The target was a bacterial Ig-like domain-containing protein from unclassified Elusimicrobiota.

Target sequence: MKSVVKNAFDSLKIKPVAPVRPIVDFPVQNETIYSSHYTIRVSASEKAESVDVSIDQGTWQACRKSEGFWWYDWSGFDNGEHEVTARTPGKGGRYLVATPVEFMVERPN

Starting nanobody, numbered sequentially along the chain: AVQLQASGGGFVQPGGSLRLSCAASGFTSDDYTMGWFRQAPGKEREFVSAILWAFGKTYYADSVKGRFTISRDNSKNTVYLQMNSLRAEDTATYYCAATDISYPHAYKPEAYEYWGQGTQVTVSS

This is the structural model for those sequences.
């Protein structure tokens, strides 16, 4: 006789979820920046040893850590569309990467 | 091991359409950039389009923007390149490629670790 069917929990092995990705806190998606300087803020795991940002798919630039966040002081940028992402070291020599954030710069004349 | 299989090339008239496919296998996570490059005889391999697999974020070369669309189908582990309004200058061998999402310069072939075989696209009257 067939026994009562249990939930499917036993048929699925739950693997460890990948470490939490960093998050670009500022700028926010679709923000418009009107200033000539801007400080990018990134949140990362408490265990993160470093955070880098890449602006417009450029080279990775190191952030400084302060007050529980990671910061990059950005200047010298052109008007127009930009994007920023962040990374932090993960396991096995790989990096965890943030969802890229798109934003606009519109400095006054 | 990561393997990429490109398909869907062919002959088409100017103004026509083709859809390329790149079936992927061997990835252990979603943390990859998938890209399309093309190379015409006597020219360097050039960027066409890319997608960040984990996020669905897309990028296009200026020469194809508005005419080509990159997309993904997670259930088939496949990336598509829909090519509309084709022109003679789109004639090339098209390659799909993949690399770690954290590698910079996703528009450069040198950033890509894995390459599929090419598929020929020929646009002529």
């Amino acid at each position: 006789m067939k026994s009562v069917v249990k939930n499917a929990f036993d048929s699925l092995k739950i693997k460890p979820v990948a470490p939490v990705r960093p998050i670009v806190d500022f700028p926010v998606q679709n923000e418009t920046i009107y200033s000539s300087h801007y400080t990018i803020r990134v949140s990362a795991s408490e265990k993160a040893e470093s955070v880098d940002v890449s602006i417009d798919q450029g080279t990775w630039q190191a952030c400084r850590k302060s007050e529980g966040f990671w910061w990059y002081d950005w200047s010298g940028f052109d008007n127009g569309e930009h994007e920023v992402t962040a990374r932090t070291p993960g396991k096995g020599g790989r990096y965890l990467v943030a969802t890229p954030v798109e934003f606009m710069v519109e400095r006054p004349n | 091991a990561v393997q990429l299989q490109a398909s869907g090339g062919g002959f088409v008239q100017p103004g026509g359409s083709l859809r390329l496919s790149c079936a992927a296998s061997g990835f252990t996570s979603d943390d990859y950039t998938m890209g399309w490059f093309r190379q015409a005889p006597g020219k360097e391999r050039e960027f066409v389009s890319a997608i960040l697999w984990a996020f669905g974020k897309t990028y296009y070369a200026d020469s194809v923007k508005g005419r080509f669309t990159i997309s993904r189908d997670n259930s088939k582990n496949t990336v598509y390149l829909q090519m509309n309004s084709l022109r003679a200058e789109d004639t090339a061998t098209y390659y799909c490629a993949a690399t770690d999402i954290s590698y910079p310069h996703a528009y450069k072939p040198e950033a890509y670790e894995y390459w599929g075989q090419g598929t020929q696209v020929t646009v002529s009257s």

Every structure and outcome here came from computational prediction, with nothing measured in a lab.

The first step changed the nanobody's Y to M at position 59 in CDR2, along with D to Y at position 100 and P to L at position 104 in CDR3. It ranked lower than the start, which remained the baseline. Neither design could be placed reliably on the target, so contacts offered no explanation.

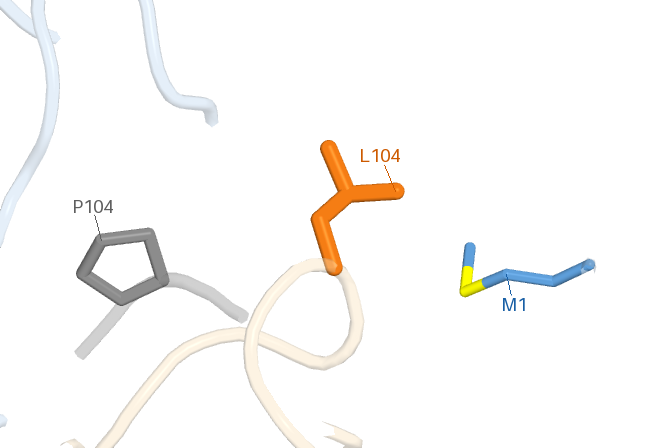
P to L at position 104 near target M1, with the old binder laid onto the new pose (old side chain gray, new orange, target residues blue). Each close-up shows one of several predicted models, with close polar atoms joined by dashes; a bond that most other predictions lack is treated as absent in the text.

Next came F to M at position 55 in CDR2 and Y to F at position 107 in CDR3. The predicted effect was negative. The placement was again uncertain, leaving the cause unknown.

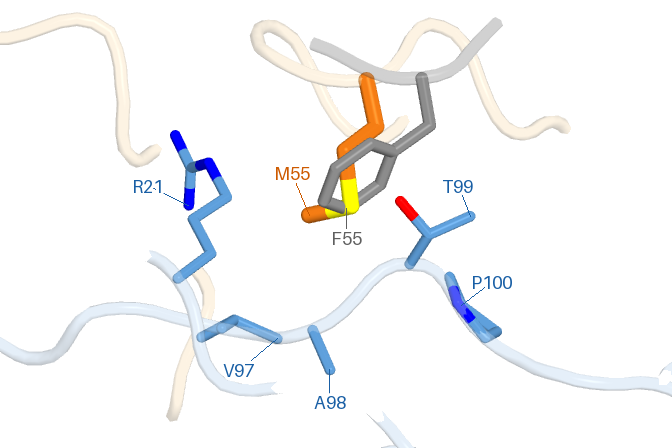
F to M at position 55, with target R21, V97, A98, T99 and P100.

Pairing A to V at position 54 in CDR2 with Y to F at position 107 gave a design that ranked higher and became the baseline. The nanobody now had a defined position, with V54 against target R21 and F107 grazing target Q57. Valine's extra methyl groups may have suited the hydrocarbon stem of arginine, although neither substitution was tested alone.

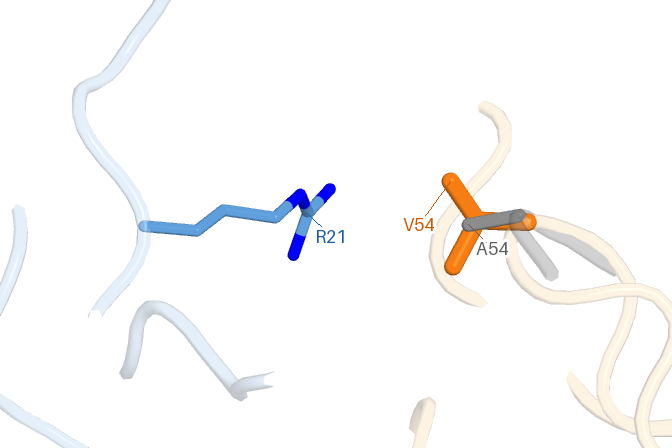
A to V at position 54, with target R21.

The following step combined F to V at position 55, Y to N at position 59 and Y to T at position 103. It was predicted to destabilize the complex greatly. In the baseline, F55 lay against target V97 through P100, Y59 hydrogen-bonded to target Q57 and E83, and Y103 contacted target Q57, W60, E83, T85 and P100. Shrinking three aromatic side chains at once probably removed too much packing, and no reliable pose remained.

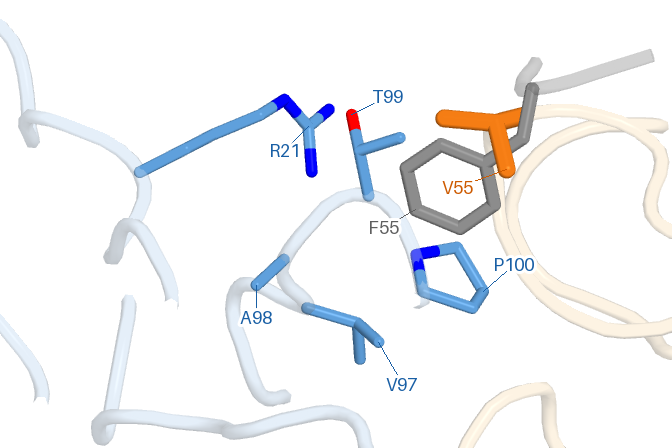
F to V at position 55, with target R21 and V97 through P100.

On its own, Y to L at position 59 ranked far lower, too. Tyrosine had offered target Q57 and E83 both packing and hydrogen bonds, whereas the leucine variant had no clear placement. This polar patch seemed to favor a long side chain with a polar tip.

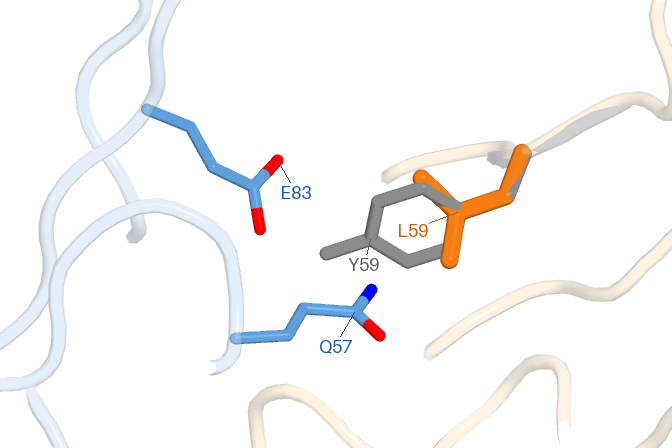
Y to L at position 59, laid onto the earlier design's pose, with target Q57 and E83.

Together, S to F at position 29 in CDR1, V to I at position 54 and T to K at position 99 in CDR3 were predicted to be harmful. Of the three original nanobody residues, only V54 had a steady contact, with target R21. The variant's pose was uncertain, and the responsible substitution could not be identified.

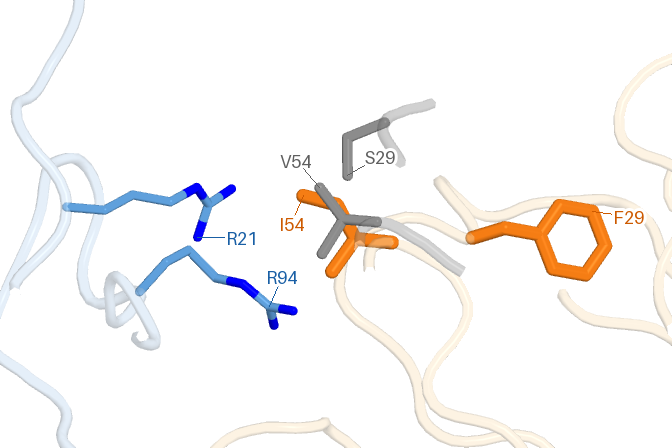
V to I at position 54 and S to F at position 29, with target R21 and R94.

Another step joined Y to L at position 59 with A to H at position 106 and F to L at position 107. This design was expected to be a much weaker binder. All three original residues had met target Q57, A106 through a backbone hydrogen bond, and no dependable arrangement replaced theirs. Given its effect alone, the leucine at 59 could have accounted for the drop.

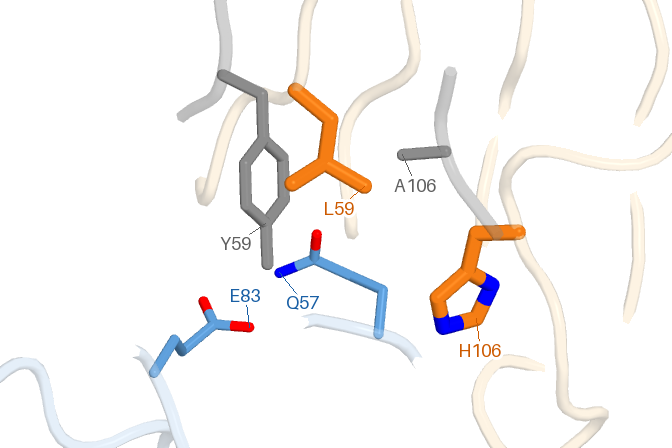
Y to L at position 59 and A to H at position 106, with target Q57 and E83.

For L to Y at position 52 in CDR2, the predicted effect was strongly negative. Leucine had only brushed target P100, yet with tyrosine the pose became unreliable. Perhaps there was no room there for a larger, more polar ring.

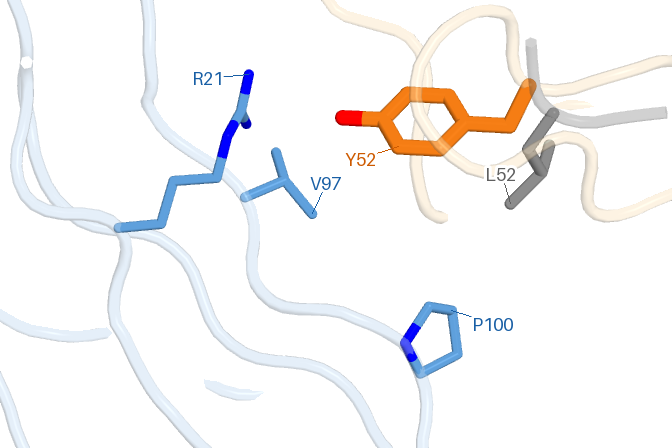
L to Y at position 52, with target R21, V97 and P100.

Then P to L at position 104 was tried alone, and it was predicted to stabilize the complex. Proline had made only glancing contact with target Q57, while leucine nestled against target S54, Q57, G58, T59 and W60. Its longer, flexible hydrophobic side chain plausibly covered that surface better.

The pose also shifted. Nanobody L52 settled against target P100, I101 met target V97, and S102 gained a backbone hydrogen bond to target W60. Meanwhile, Y59 lost its hydrogen bond to target Q57, and Y103 left target Q57 and W60. This design became the baseline, showing that the first step's group result had been a poor guide to this substitution.

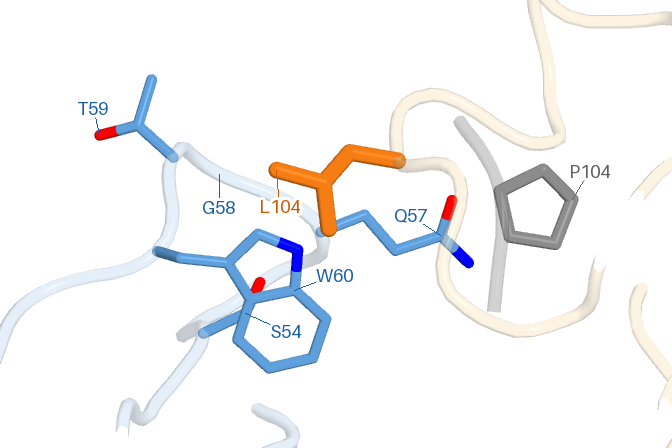
P to L at position 104, with target S54 and Q57 through W60.

The combination of V to I at position 54, L to P at position 104 and H to G at position 105 ranked about the same, so the baseline stayed. Isoleucine skimmed target R21 as valine had, and proline packed only against target W60. Glycine, however, formed a backbone-to-backbone hydrogen bond with target Q57, which also regained its bond to nanobody Y59 while losing the one to A106. Gains and losses may have cancelled.

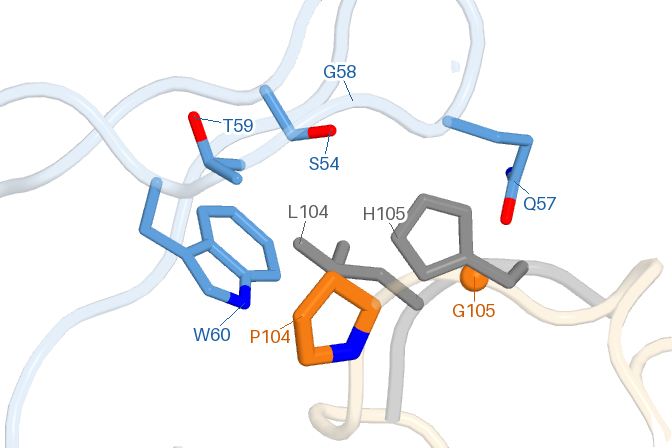
L to P at position 104 and H to G at position 105, with target S54 and Q57 through W60.

Within CDR3, Y to T at position 103, H to G at position 105 and A to L at position 106 were jointly predicted to be helpful, and all three entered the baseline. Y103 no longer had a stable contact, and threonine made none. G105 replaced histidine's light touch on target Q57 with a backbone hydrogen bond, while L106 traded alanine's backbone bond for packing against that same glutamine. Glycine's flexibility may have helped the loop fit, but no substitution could be credited individually.

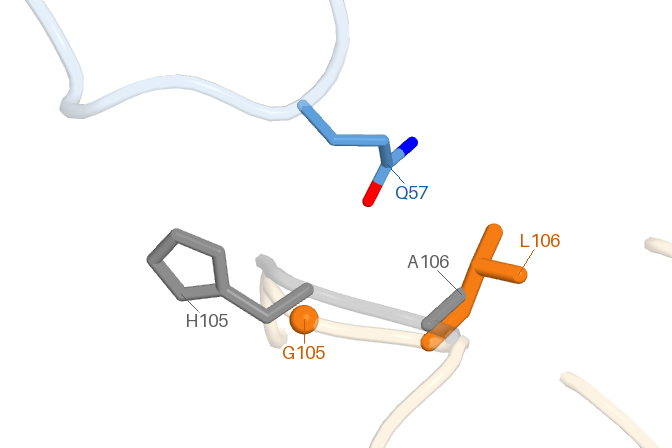
A to L at position 106 and H to G at position 105, with target Q57.

In CDR1, D to Y at position 31 ranked far lower. Aspartate's salt bridge with target R21 gave way to a hydrogen bond. Although nanobody F55 gained contact with target V97, V54 lost its packing with target R21, K57 its salt bridge to target E83, and G105 its bond to target Q57. The charge pair had apparently helped align the wider interface.

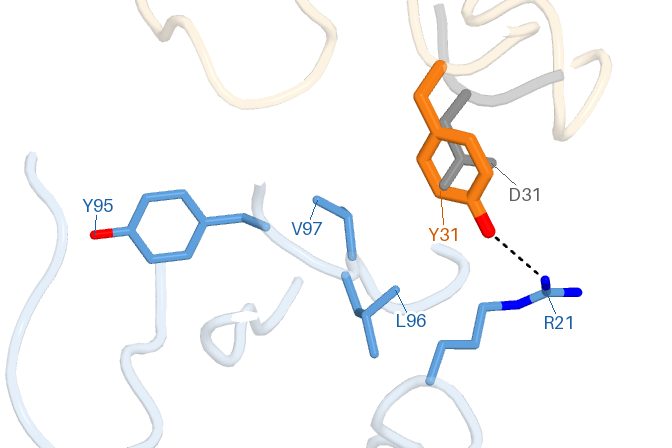
D to Y at position 31, with target R21, Y95, L96 and V97.

Changing S to F at position 102, L to S at position 104 and G to A at position 105 was predicted to be very harmful. The original residues had supplied backbone hydrogen bonds to target W60 and Q57, plus leucine's packing against target S54, T59 and W60. The variant could not be placed confidently, possibly because it lost both hydrophobic surface and loop flexibility.

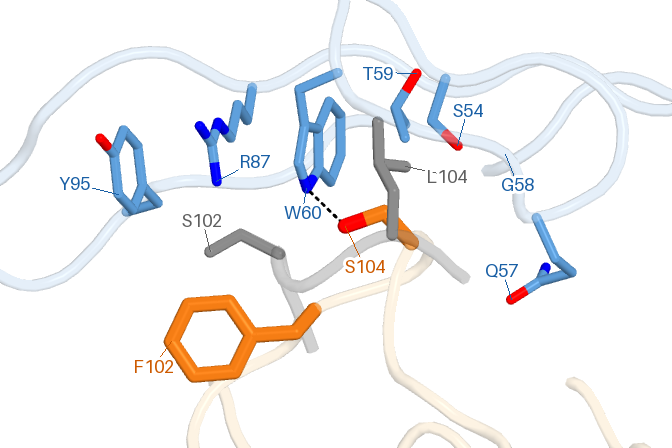
L to S at position 104 and S to F at position 102, with target S54, Q57 through W60, R87 and Y95.

With D to S at position 100, S to V at position 102 and L to Y at position 104, the nanobody was expected to be a far weaker binder. The step removed the charge that paired with target R94 and put a bulky ring where leucine had fitted. Either could have mattered, as could the valine, but the pose was too uncertain to tell.

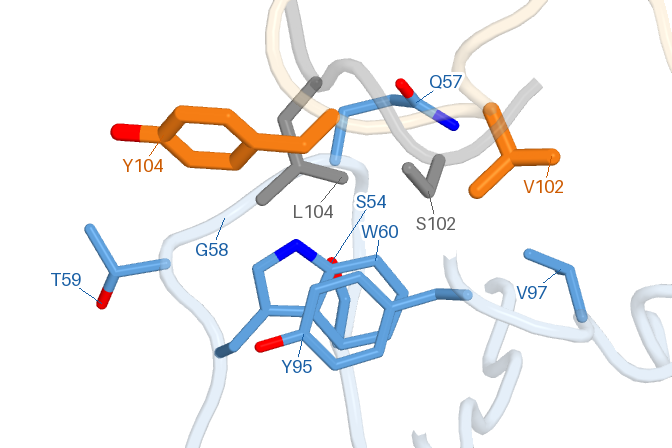
L to Y at position 104 and S to V at position 102, with target S54, Q57 through W60, Y95 and V97.

The single substitution S to D at position 102 had a negative predicted effect. Aspartate kept the backbone hydrogen bond to target W60 and added both a salt bridge with target R87 and packing against target Y95, so the contacts did not explain the result. One possibility was the cost of stripping water from a charged group.

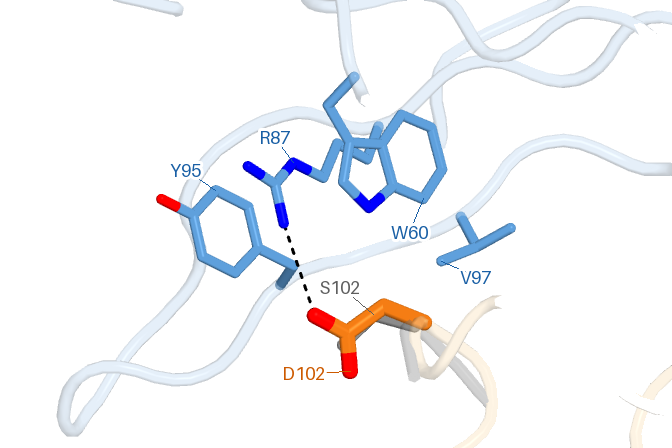
S to D at position 102, with target W60, R87, Y95 and V97.

Changing D to W at position 31 was predicted to destabilize the complex severely. Tryptophan rested against target R21 but could not form the salt bridge. The contacts of nanobody V54 with target R21, D100 with target R94 and G105 with target Q57 also disappeared. As with tyrosine, lost charge, added bulk or both probably disturbed the fit.

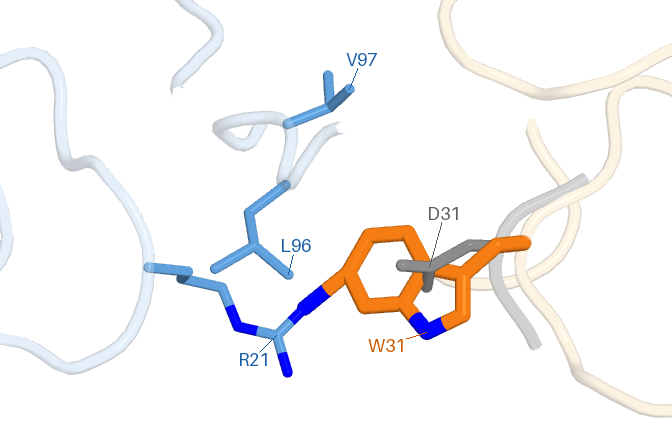
D to W at position 31, with target R21, L96 and V97.

The best design overall was the baseline from the eleventh step, which ranked far higher than the start and had a confidently predicted interface. Its new residues were V54, T103, L104, G105, L106 and F107.

Final sequence: AVQLQASGGGFVQPGGSLRLSCAASGFTSDDYTMGWFRQAPGKEREFVSAILWVFGKTYYADSVKGRFTISRDNSKNTVYLQMNSLRAEDTATYYCAATDISTLGLFKPEAYEYWGQGTQVTVSS

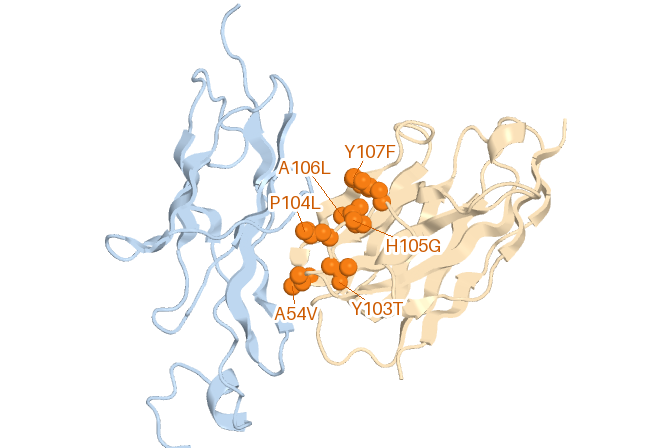
The whole final complex, with the target pale blue, the binder pale orange and side chains that differ from the start as orange spheres.

Against this target, the predictions favored hydrophobic packing supported by matched charges. Acidic nanobody residues at 31 and 100 paired with target R21 and R94, respectively, while basic K57 paired with target E83 and E102. In CDR2, compact L52 and V54 and aromatic F55 together covered target R21 and A98 through P100, and Y59 hydrogen-bonded to target E83. In CDR3, aliphatic side chains at 101, 104 and 106 met target V97, the S54, T59 and W60 patch, and Q57, while small S102 and G105 made backbone hydrogen bonds to target W60 and Q57.

The clearest things to avoid, each tested alone, were tyrosine or tryptophan at nanobody position 31, tyrosine at 52, leucine at 59 and aspartate at 102, even though that aspartate added contacts.